# Fitting a nanobody to a DUF507 protein, substitution by substitution

Our target is a DUF507 domain-containing protein from Myxococcota: MRLYSSKISTIVEAVNKTLVDAGDLEVSDREEFKRDVESILKEYRRKDRELTDRAKDELERKKLAYSELFKVKRSMADEQDFGIGEEALNWIANQLLELFMQSKFVSEIYADDSVIRKKLKEILRRHMQADEDLDREVRRHLKHLTENTSTFEIEYQKQLELIKRKHGLD

Our starting binder is this nanobody: EVQLLESGGGEVQPGGSLRLSCAASGFTLGYSGMHWYRQAPGKQREWVSTILSTGSTRYAESVKGRFTISRDNAKNTLYLQMSSLRAEDTAVYYCARLSGIREPRAVWGQGTLVTVKP

Co-folded model of the target and the binder:
Amino acid sequence: MRLYSSKISTIVEAVNKTLVDAGDLEVSDREEFKRDVESILKEYRRKDRELTDRAKDELERKKLAYSELFKVKRSMADEQDFGIGEEALNWIANQLLELFMQSKFVSEIYADDSVIRKKLKEILRRHMQADEDLDREVRRHLKHLTENTSTFEIEYQKQLELIKRKHGLD
Amino acid sequence: EVQLLESGGGEVQPGGSLRLSCAASGFTLGYSGMHWYRQAPGKQREWVSTILSTGSTRYAESVKGRFTISRDNAKNTLYLQMSSLRAEDTAVYYCARLSGIREPRAVWGQGTLVTVKP
């Protein structure tokens, strides 16, 4: 589960619609509020990239195969109390809720923390499922090929790049 | 296990300065919002300052311009630089992490006492 830069503005607008327009939050300056929400999403992307780079350095230092990258990155995320994959939703929702409680642009919070958190996680899940959707779409194009072959892997990466461009991802 | 330990409290004259520290273990400060609260005798605990994971800072109106929150990620330590101290700043000061992934409940330090003498 990955946050693409092309999804940031869509998520910001969904947060505004689902929480502010619906009356869960009262804001005094919508553009500043949106900018604050955007900053949290951009910070998640920055931390996620930084952690990936550190995990790659750890693979090299320990002479581990590239196939170990996700396992190493998961271990590092756990030590930092950072969220990747499914836990990304929890991390981002935590930061957004803290932002709402401490922002001078949020004048009132009318809904309970649990309600807001649930709505935030649903918004994030909807817009961060691109990797799963991409994988399914790629596999539909390749269902006549045998998996775990070099032909399959080459064609998978080729189709993945085509489909990413079709959806404006990367 | 997630733990927070405050230090740097003490007695100071009005107009004086102190720097509070909060040593964190079990997580990395830059991955969580961090907060300072205080509780004066006979009062409810009140919010003082916040540094968000982005590095953005917020302050209660009563301390704005006099207190500065910061963090040193290399030392995994949160700071509160207090200046122009007043008698009303006398309180036990607490650092807090209000939410996390592995420990979702709020984690508080034990507190450090700041006394501003009349």

The site is mostly helical, with a loop at target Asp81, Phe82 and Gly83. Around that loop, the target's Asp78, Asp81 and Glu87 form an acidic patch, while its Trp91 and Leu99 offer nonpolar surface among polar residues such as Gln95, Glu98 and Gln102.

Every structure and binding effect we discuss is predicted by computation; none is measured. Numbering runs sequentially along each chain and follows no antibody scheme. Each variant is made from the running best and compared with it, beginning with the starting nanobody.

## 1. Phe27Gln + Gly100Arg

We begin with Phe27Gln + Gly100Arg, and the modelled interface deteriorates sharply. Binder Phe27, in CDR1, only grazes target Glu79, Gln80 and Asp81, while Gly100, in CDR3, brushes target Asp81 and Asn94. The variant cannot be placed reliably on the target. Arginine may need room that glycine does not, but either substitution could be responsible, and we keep neither.

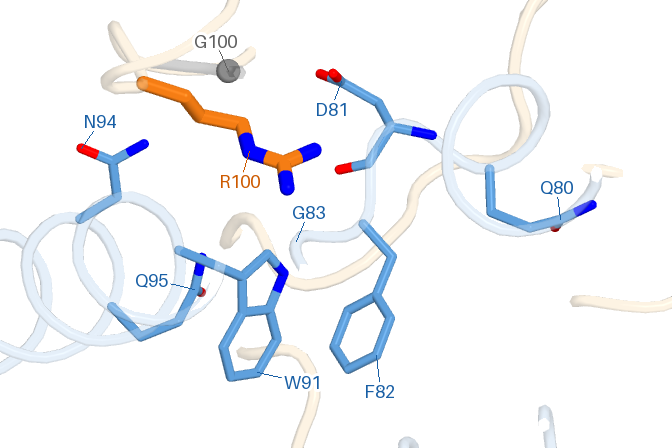
Gly100Arg is overlaid on the earlier pose, with the old side chain gray, the new one orange, and target residues including Asp81, Trp91 and Asn94 blue. The close-ups each come from a single predicted structure, whose polar contacts are dashed; a bond that most other predictions lack is treated as absent in the text.

## 2. Gly100Gln

Gly100Gln alone is expected to hurt binding badly. The glycine's light contact with target Asp81 and Asn94 gives way to a model with no dependable binding position. So a residue can matter while touching very little, perhaps because CDR3 needs glycine's small size or its unusual backbone freedom.

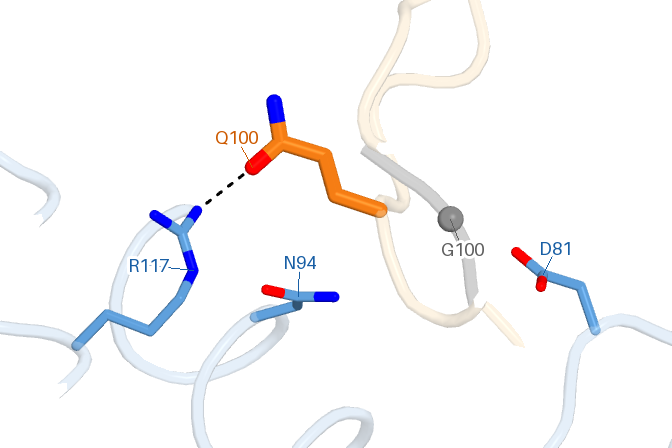
Gly100Gln is shown with target Asp81, Asn94 and Arg117.

## 3. Gly30Ile + Arg58Tyr

With Gly30Ile + Arg58Tyr, the modelled interface improves, and we have a new running best. In CDR1, Ile30 retains the backbone hydrogen bond to target Lys47. In CDR2, Tyr58 gives up arginine's salt bridge with target Asp36 but still rests against Gln102, whose flat amide can suit an aromatic ring.

Elsewhere, binder Tyr31 gains a hydrogen bond to target Gln80, Thr28 now bonds to that residue backbone to backbone, and framework Trp47 loses its hydrogen bond to target Gln102. The gain may reflect a better seating of CDR1, though we cannot assign it to either substitution.

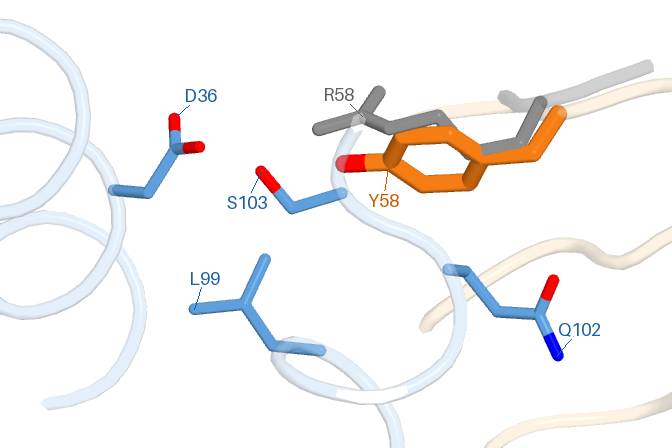
Arg58Tyr is shown with target Asp36, Leu99, Gln102 and Ser103.

## 4. Leu98Val + Arg102Gly

Leu98Val + Arg102Gly, both in CDR3, makes the modelled interface deteriorate severely. Binder Arg102 forms salt bridges with target Asp78, Asp81 and Glu87 and a hydrogen bond to the Phe82 backbone; glycine loses them all. Val98 sits more snugly against target Glu98 than leucine does, and binder Glu103 finds a salt bridge with target Arg117, but these gains do not compensate. Losing the arginine's hold on the acidic patch is the likelier cause, although the pair leaves that unproven.

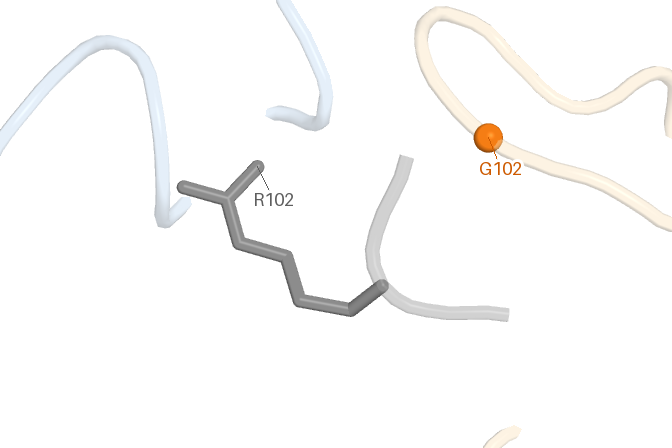
Arg102Gly is shown with the old binder laid onto the new pose and no target residue near enough to draw.

## 5. Tyr58Asp

Now take Tyr58Asp, which is expected to hurt greatly. Tyrosine lies against target Gln102, whereas with aspartate the binder's placement becomes uncertain. Both arginine and tyrosine are accommodated here, so aspartate may be too short to cover Gln102, or its charge may be unwelcome near target Asp36.

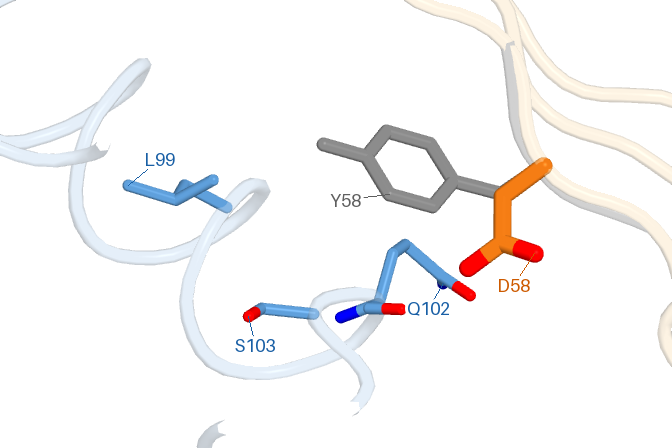
Tyr58Asp is overlaid on the earlier pose beside target Leu99, Gln102 and Ser103.

## 6. Tyr31Arg

The modelled interface deteriorates steeply with Tyr31Arg. This CDR1 tyrosine nestles against target Lys47, Gln80 and Phe82, hydrogen bonds to Arg54 and Gln80, and bonds through its backbone to Trp91. With arginine, no trustworthy complex emerges. A plausible reading is that we lose a well-fitted ring and bring positive charge toward the target's Lys47 and Arg54.

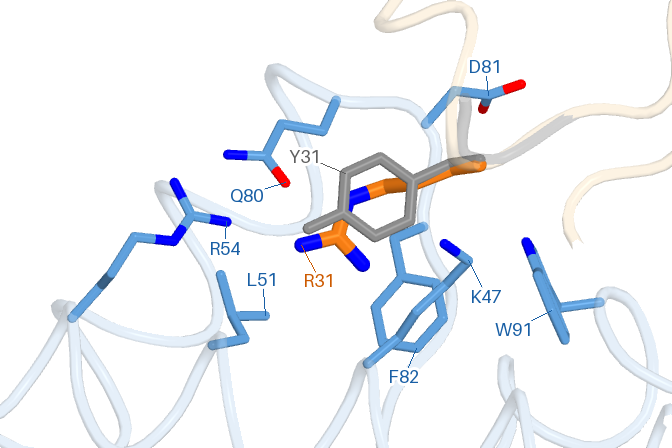
Tyr31Arg is overlaid on the earlier pose among target Lys47, Arg54, Gln80 and Phe82.

## 7. Gly33Lys + Ser53Phe

Gly33Lys + Ser53Phe is expected to hurt substantially. Binder Gly33, in CDR1, skims target Gln95 and Glu98, and Ser53, in CDR2, touches target Trp91 and hydrogen bonds to Gln95. Once both small residues become large, the model cannot settle on a binding position. Crowding around Gln95 is a reasonable guess, and it could come from either side chain.

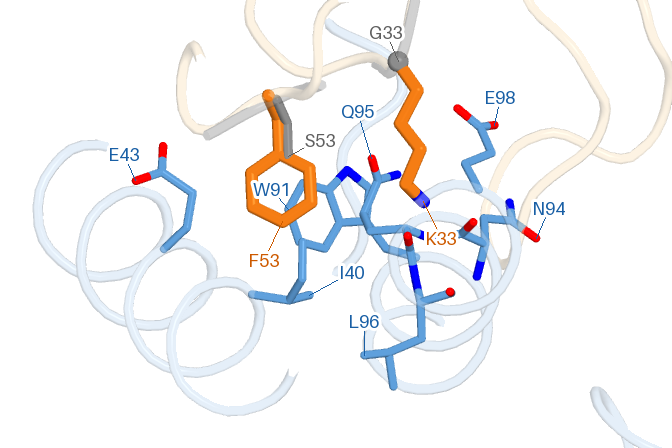
Gly33Lys + Ser53Phe is overlaid on the earlier pose near target Trp91, Gln95 and Glu98.

## 8. Thr28Ile + Gly100Asp

For Thr28Ile + Gly100Asp, we see a large deterioration of the modelled interface. Binder Thr28 leans on target Gln80 and shares a backbone hydrogen bond with it, while Gly100 lies beside target Asp81 and Asn94. The new complex is too uncertain to interpret. Aspartate could repel Asp81, but neutral glutamine also fares badly at position 100, so losing glycine is the simpler explanation. Ile28 may contribute too.

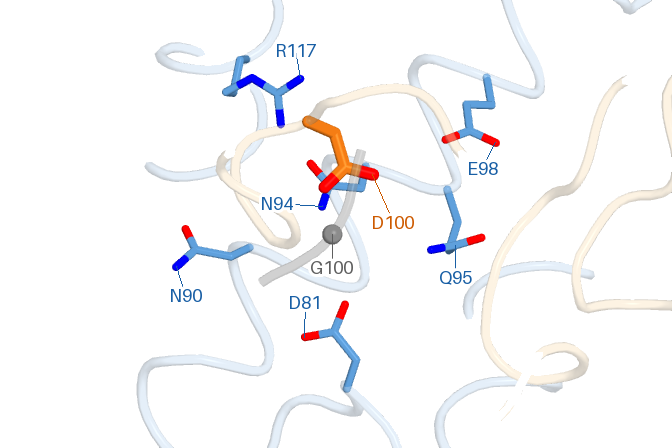
Gly100Asp is overlaid on the earlier pose near target Asp81, Asn94 and Glu98.

## 9. Gly100Asn + Ile101Lys

Gly100Asn + Ile101Lys alters neighbors in CDR3 and is expected to hurt severely. Binder Ile101 fits against target Asp81, Phe82, Glu87 and Trp91, with a backbone hydrogen bond to Asp81. The variant has no convincing placement. Lysine's charge may be awkward against those aromatic rings, but Gly100 is replaced as well, so we cannot separate the effects.

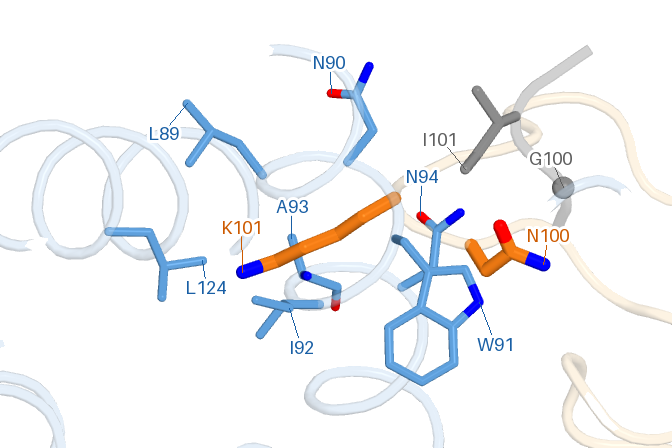
Gly100Asn + Ile101Lys is overlaid on the earlier pose near target Asn90, Trp91 and Asn94.

## 10. Ile101Trp

With Ile101Trp, the modelled interface deteriorates drastically. Isoleucine's fit against target Phe82, Glu87 and Trp91 is replaced by no reliable arrangement at all. Both side chains are largely nonpolar, which points to size or shape: the space probably cannot hold an indole ring.

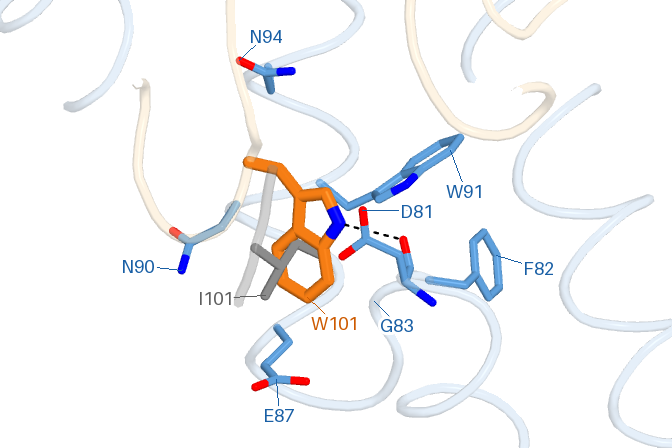
Ile101Trp is shown with target Asp81, Phe82, Glu87 and Trp91.

## 11. Gly33Ala + Ile101Val

Gly33Ala + Ile101Val leaves the modelled interface essentially unchanged. Alanine's methyl group settles against target Glu98, which glycine hardly reaches. Val101 keeps the backbone bond to target Asp81 and the contacts with Glu87 and Trp91, but no longer presses against Asp81 or Phe82. A small gain may cancel a small loss, and the running best stays as it is.

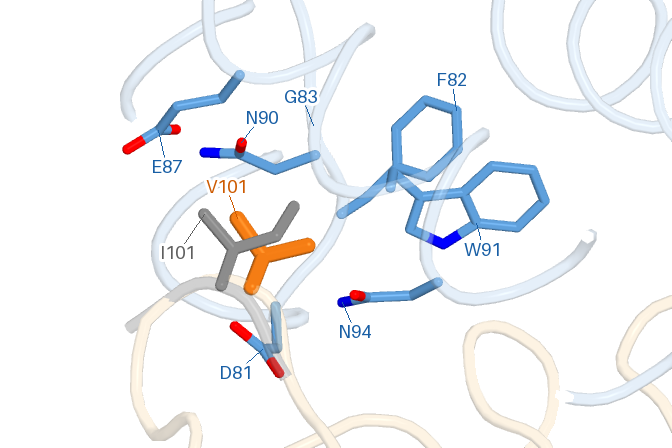
Ile101Val is shown with target Asp81, Phe82, Glu87 and Trp91.

## 12. Ser53Leu

Ser53Leu is expected to make little difference. Leucine trades serine's hydrogen bond to target Gln95 for broader contact with Glu43, Lys47, Trp91 and Gln95. Meanwhile, the backbone of binder Gly33 picks up a bond to Gln95, and Ile101 loses its packing against target Asp81 and Phe82. There appears to be room for leucine but no net benefit, so serine stays.

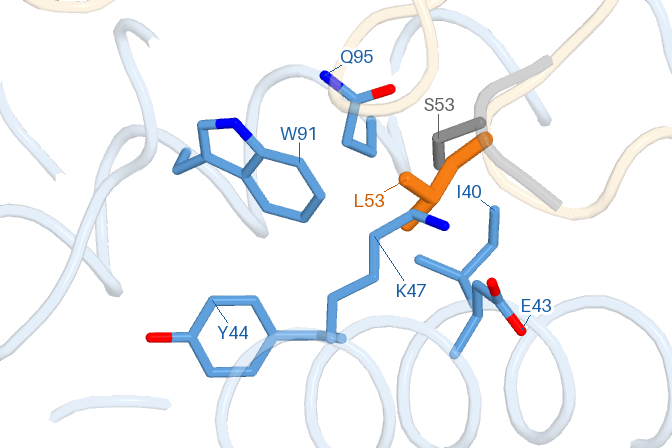
Ser53Leu is shown with target Glu43, Lys47, Trp91 and Gln95.

## 13. Tyr31Arg + Leu98Val

Under Tyr31Arg + Leu98Val, the modelled interface deteriorates markedly. We remove the ring that lies against target Lys47, Gln80 and Phe82, and shorten a side chain that just reaches Glu98. No credible binding position remains. Tyr31Arg does this much by itself, so we learn only that Leu98Val does not rescue it.

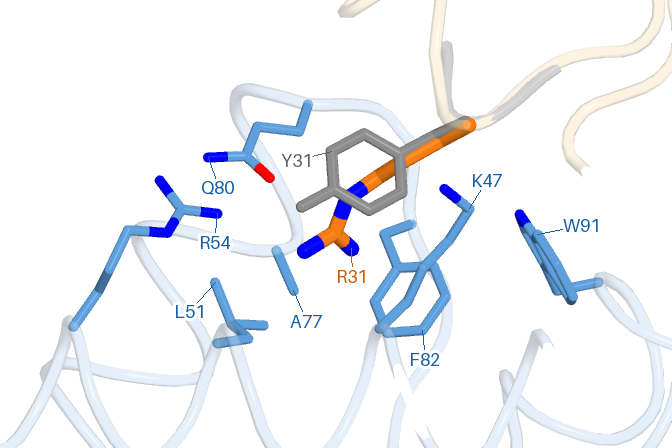
Tyr31Arg is overlaid on the earlier pose among target Lys47, Leu51, Arg54 and Phe82.

## 14. Ile30Thr + Tyr31Arg

Ile30Thr + Tyr31Arg is expected to hurt a great deal. Binder Ile30 bonds to target Lys47 through its backbone, which threonine could in principle do too, yet the variant cannot be positioned with confidence. The loss of Tyr31 is again the likely reason, and threonine's own effect stays hidden.

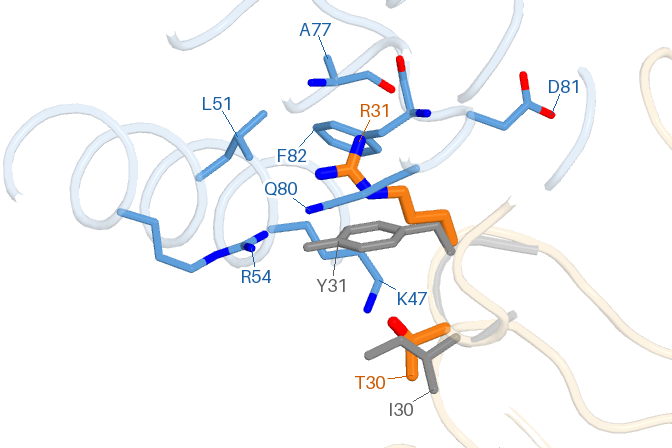
Ile30Thr + Tyr31Arg is overlaid on the earlier pose near target Lys47, Arg54 and Gln80.

## 15. Gly33Tyr + Leu98Phe

The modelled interface deteriorates heavily with Gly33Tyr + Leu98Phe. Both original binder residues sit just within reach of target Glu98, and Gly33 also approaches Gln95. With aromatic rings in their place, the complex is poorly defined, possibly through crowding. Light contact need not mean there is space to fill.

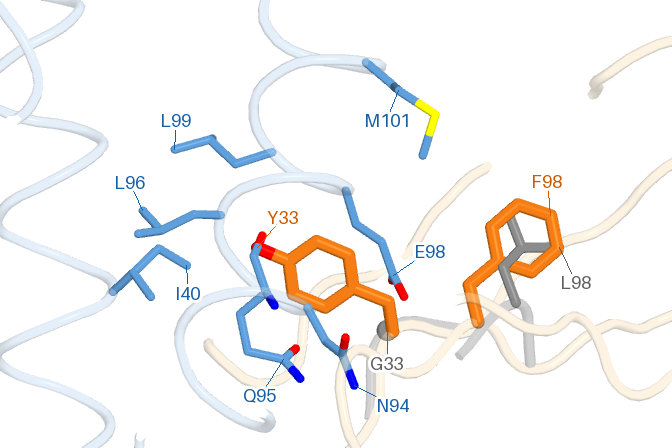
Gly33Tyr + Leu98Phe is overlaid on the earlier pose near target Gln95, Glu98 and Leu99.

## 16. Thr28Ser

Thr28Ser is expected to help, and it joins the running best. This CDR1 substitution removes a methyl group and keeps the hydroxyl. Serine rests on target Gln80 and makes the same backbone-to-backbone hydrogen bond as threonine, so the contacts do not explain the gain.

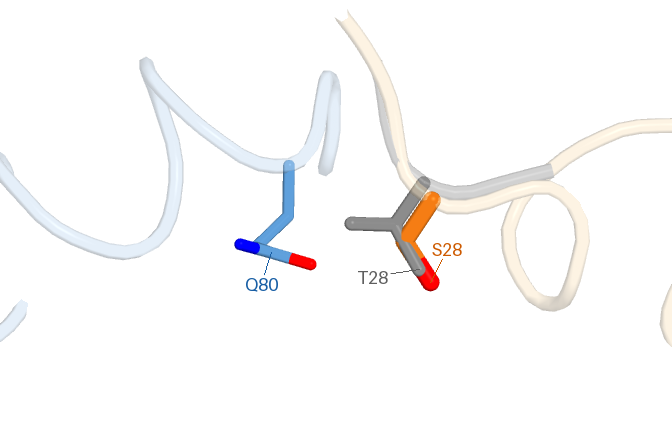
Thr28Ser is shown with target Gln80.

## 17. Gly33Ala + Ile101Val

Gly33Ala + Ile101Val returns, now alongside Ser28, and the modelled interface improves; both substitutions enter the running best. Ala33 again meets target Glu98. Val101 lets go of target Phe82 but retains Glu87, Trp91 and the backbone bond to Asp81. This time, binder Gly100 also gains a backbone hydrogen bond to target Asn94. That bond may be why a previously neutral pair now helps, a reminder that an outcome depends on the surrounding sequence.

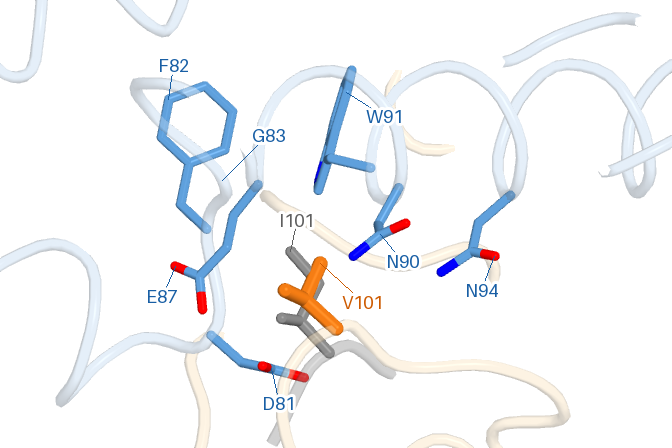
Ile101Val is shown with target Asp81, Glu87, Trp91 and Asn94.

## 18. Thr50Asn + Arg102Tyr

Thr50Asn + Arg102Tyr is expected to hurt badly. In CDR2, Asn50 loses most of threonine's contact with target Gln102. In CDR3, binder Tyr102 still lies against target Asp78, Asp81 and Glu87 and hydrogen bonds to Asp78, but a neutral ring cannot form salt bridges. Binder Val101 gains contact with the target loop, while Ser99 loses its hold on target Asn94 and Glu98. The acidic patch probably needs charge as well as contact, though Asn50 may share the blame. Neither substitution is kept.

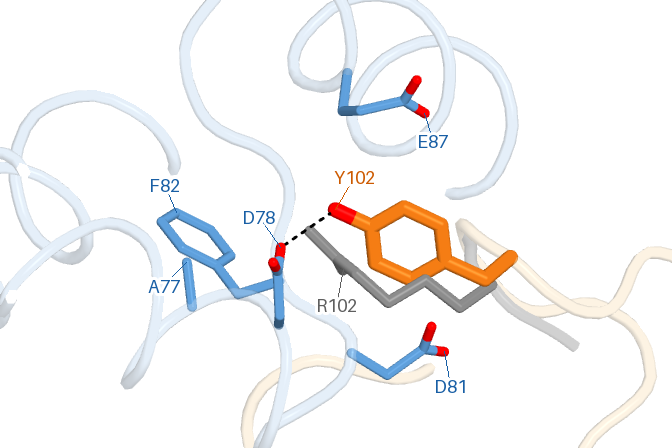
Arg102Tyr is shown with target Asp78, Asp81, Phe82 and Glu87.

## What this target wants from a binder

Our overall best carries Thr28Ser + Gly30Ile + Gly33Ala + Arg58Tyr + Ile101Val. Its interface is confidently modelled and greatly improved over the start.

Here is its sequence: EVQLLESGGGEVQPGGSLRLSCAASGFSLIYSAMHWYRQAPGKQREWVSTILSTGSTYYAESVKGRFTISRDNAKNTLYLQMSSLRAEDTAVYYCARLSGVREPRAVWGQGTLVTVKP

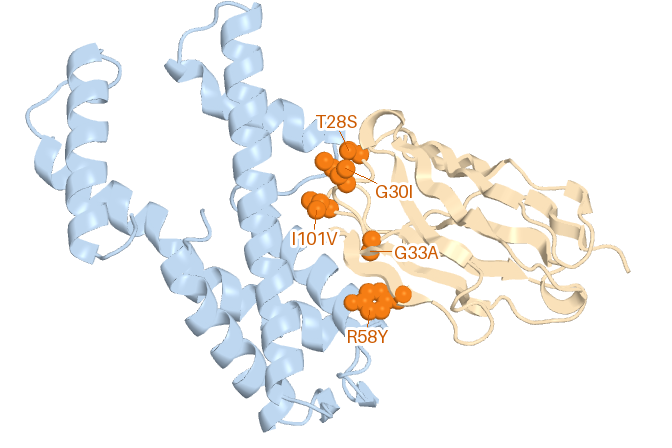
The whole final complex is shown with the target pale blue, the binder pale orange, and side chains that differ from the start as orange spheres.

The predictions favor a binder anchored by Tyr31, whose ring lies against target Lys47, Gln80 and Phe82, and by Arg102, whose positive charge meets target Asp78, Asp81 and Glu87. The case for Arg102 rests on its contacts and on paired substitutions. Beside it, the predictions favor glycine at binder position 100 and a compact, branched, nonpolar residue at 101.

Around these anchors, the favored binder has serine at 28 against target Gln80, a small residue at 33 facing target Glu98, and tyrosine at 58 over target Gln102. Position 30 binds through its backbone, and 53 accepts serine or leucine. Binder His35 and Ser99 hydrogen bond to target Glu98, and binder Arg97 pairs with target Asp81, although no variant substitutes them.

What should we avoid? The predictions disfavor arginine at 31, aspartate at 58, tryptophan at 101 and every tested replacement of Gly100. Less directly, they warn against bulk at 33 and against removing the charge at 102. They favor keeping the aromatic and charged anchors and making modest adjustments around them.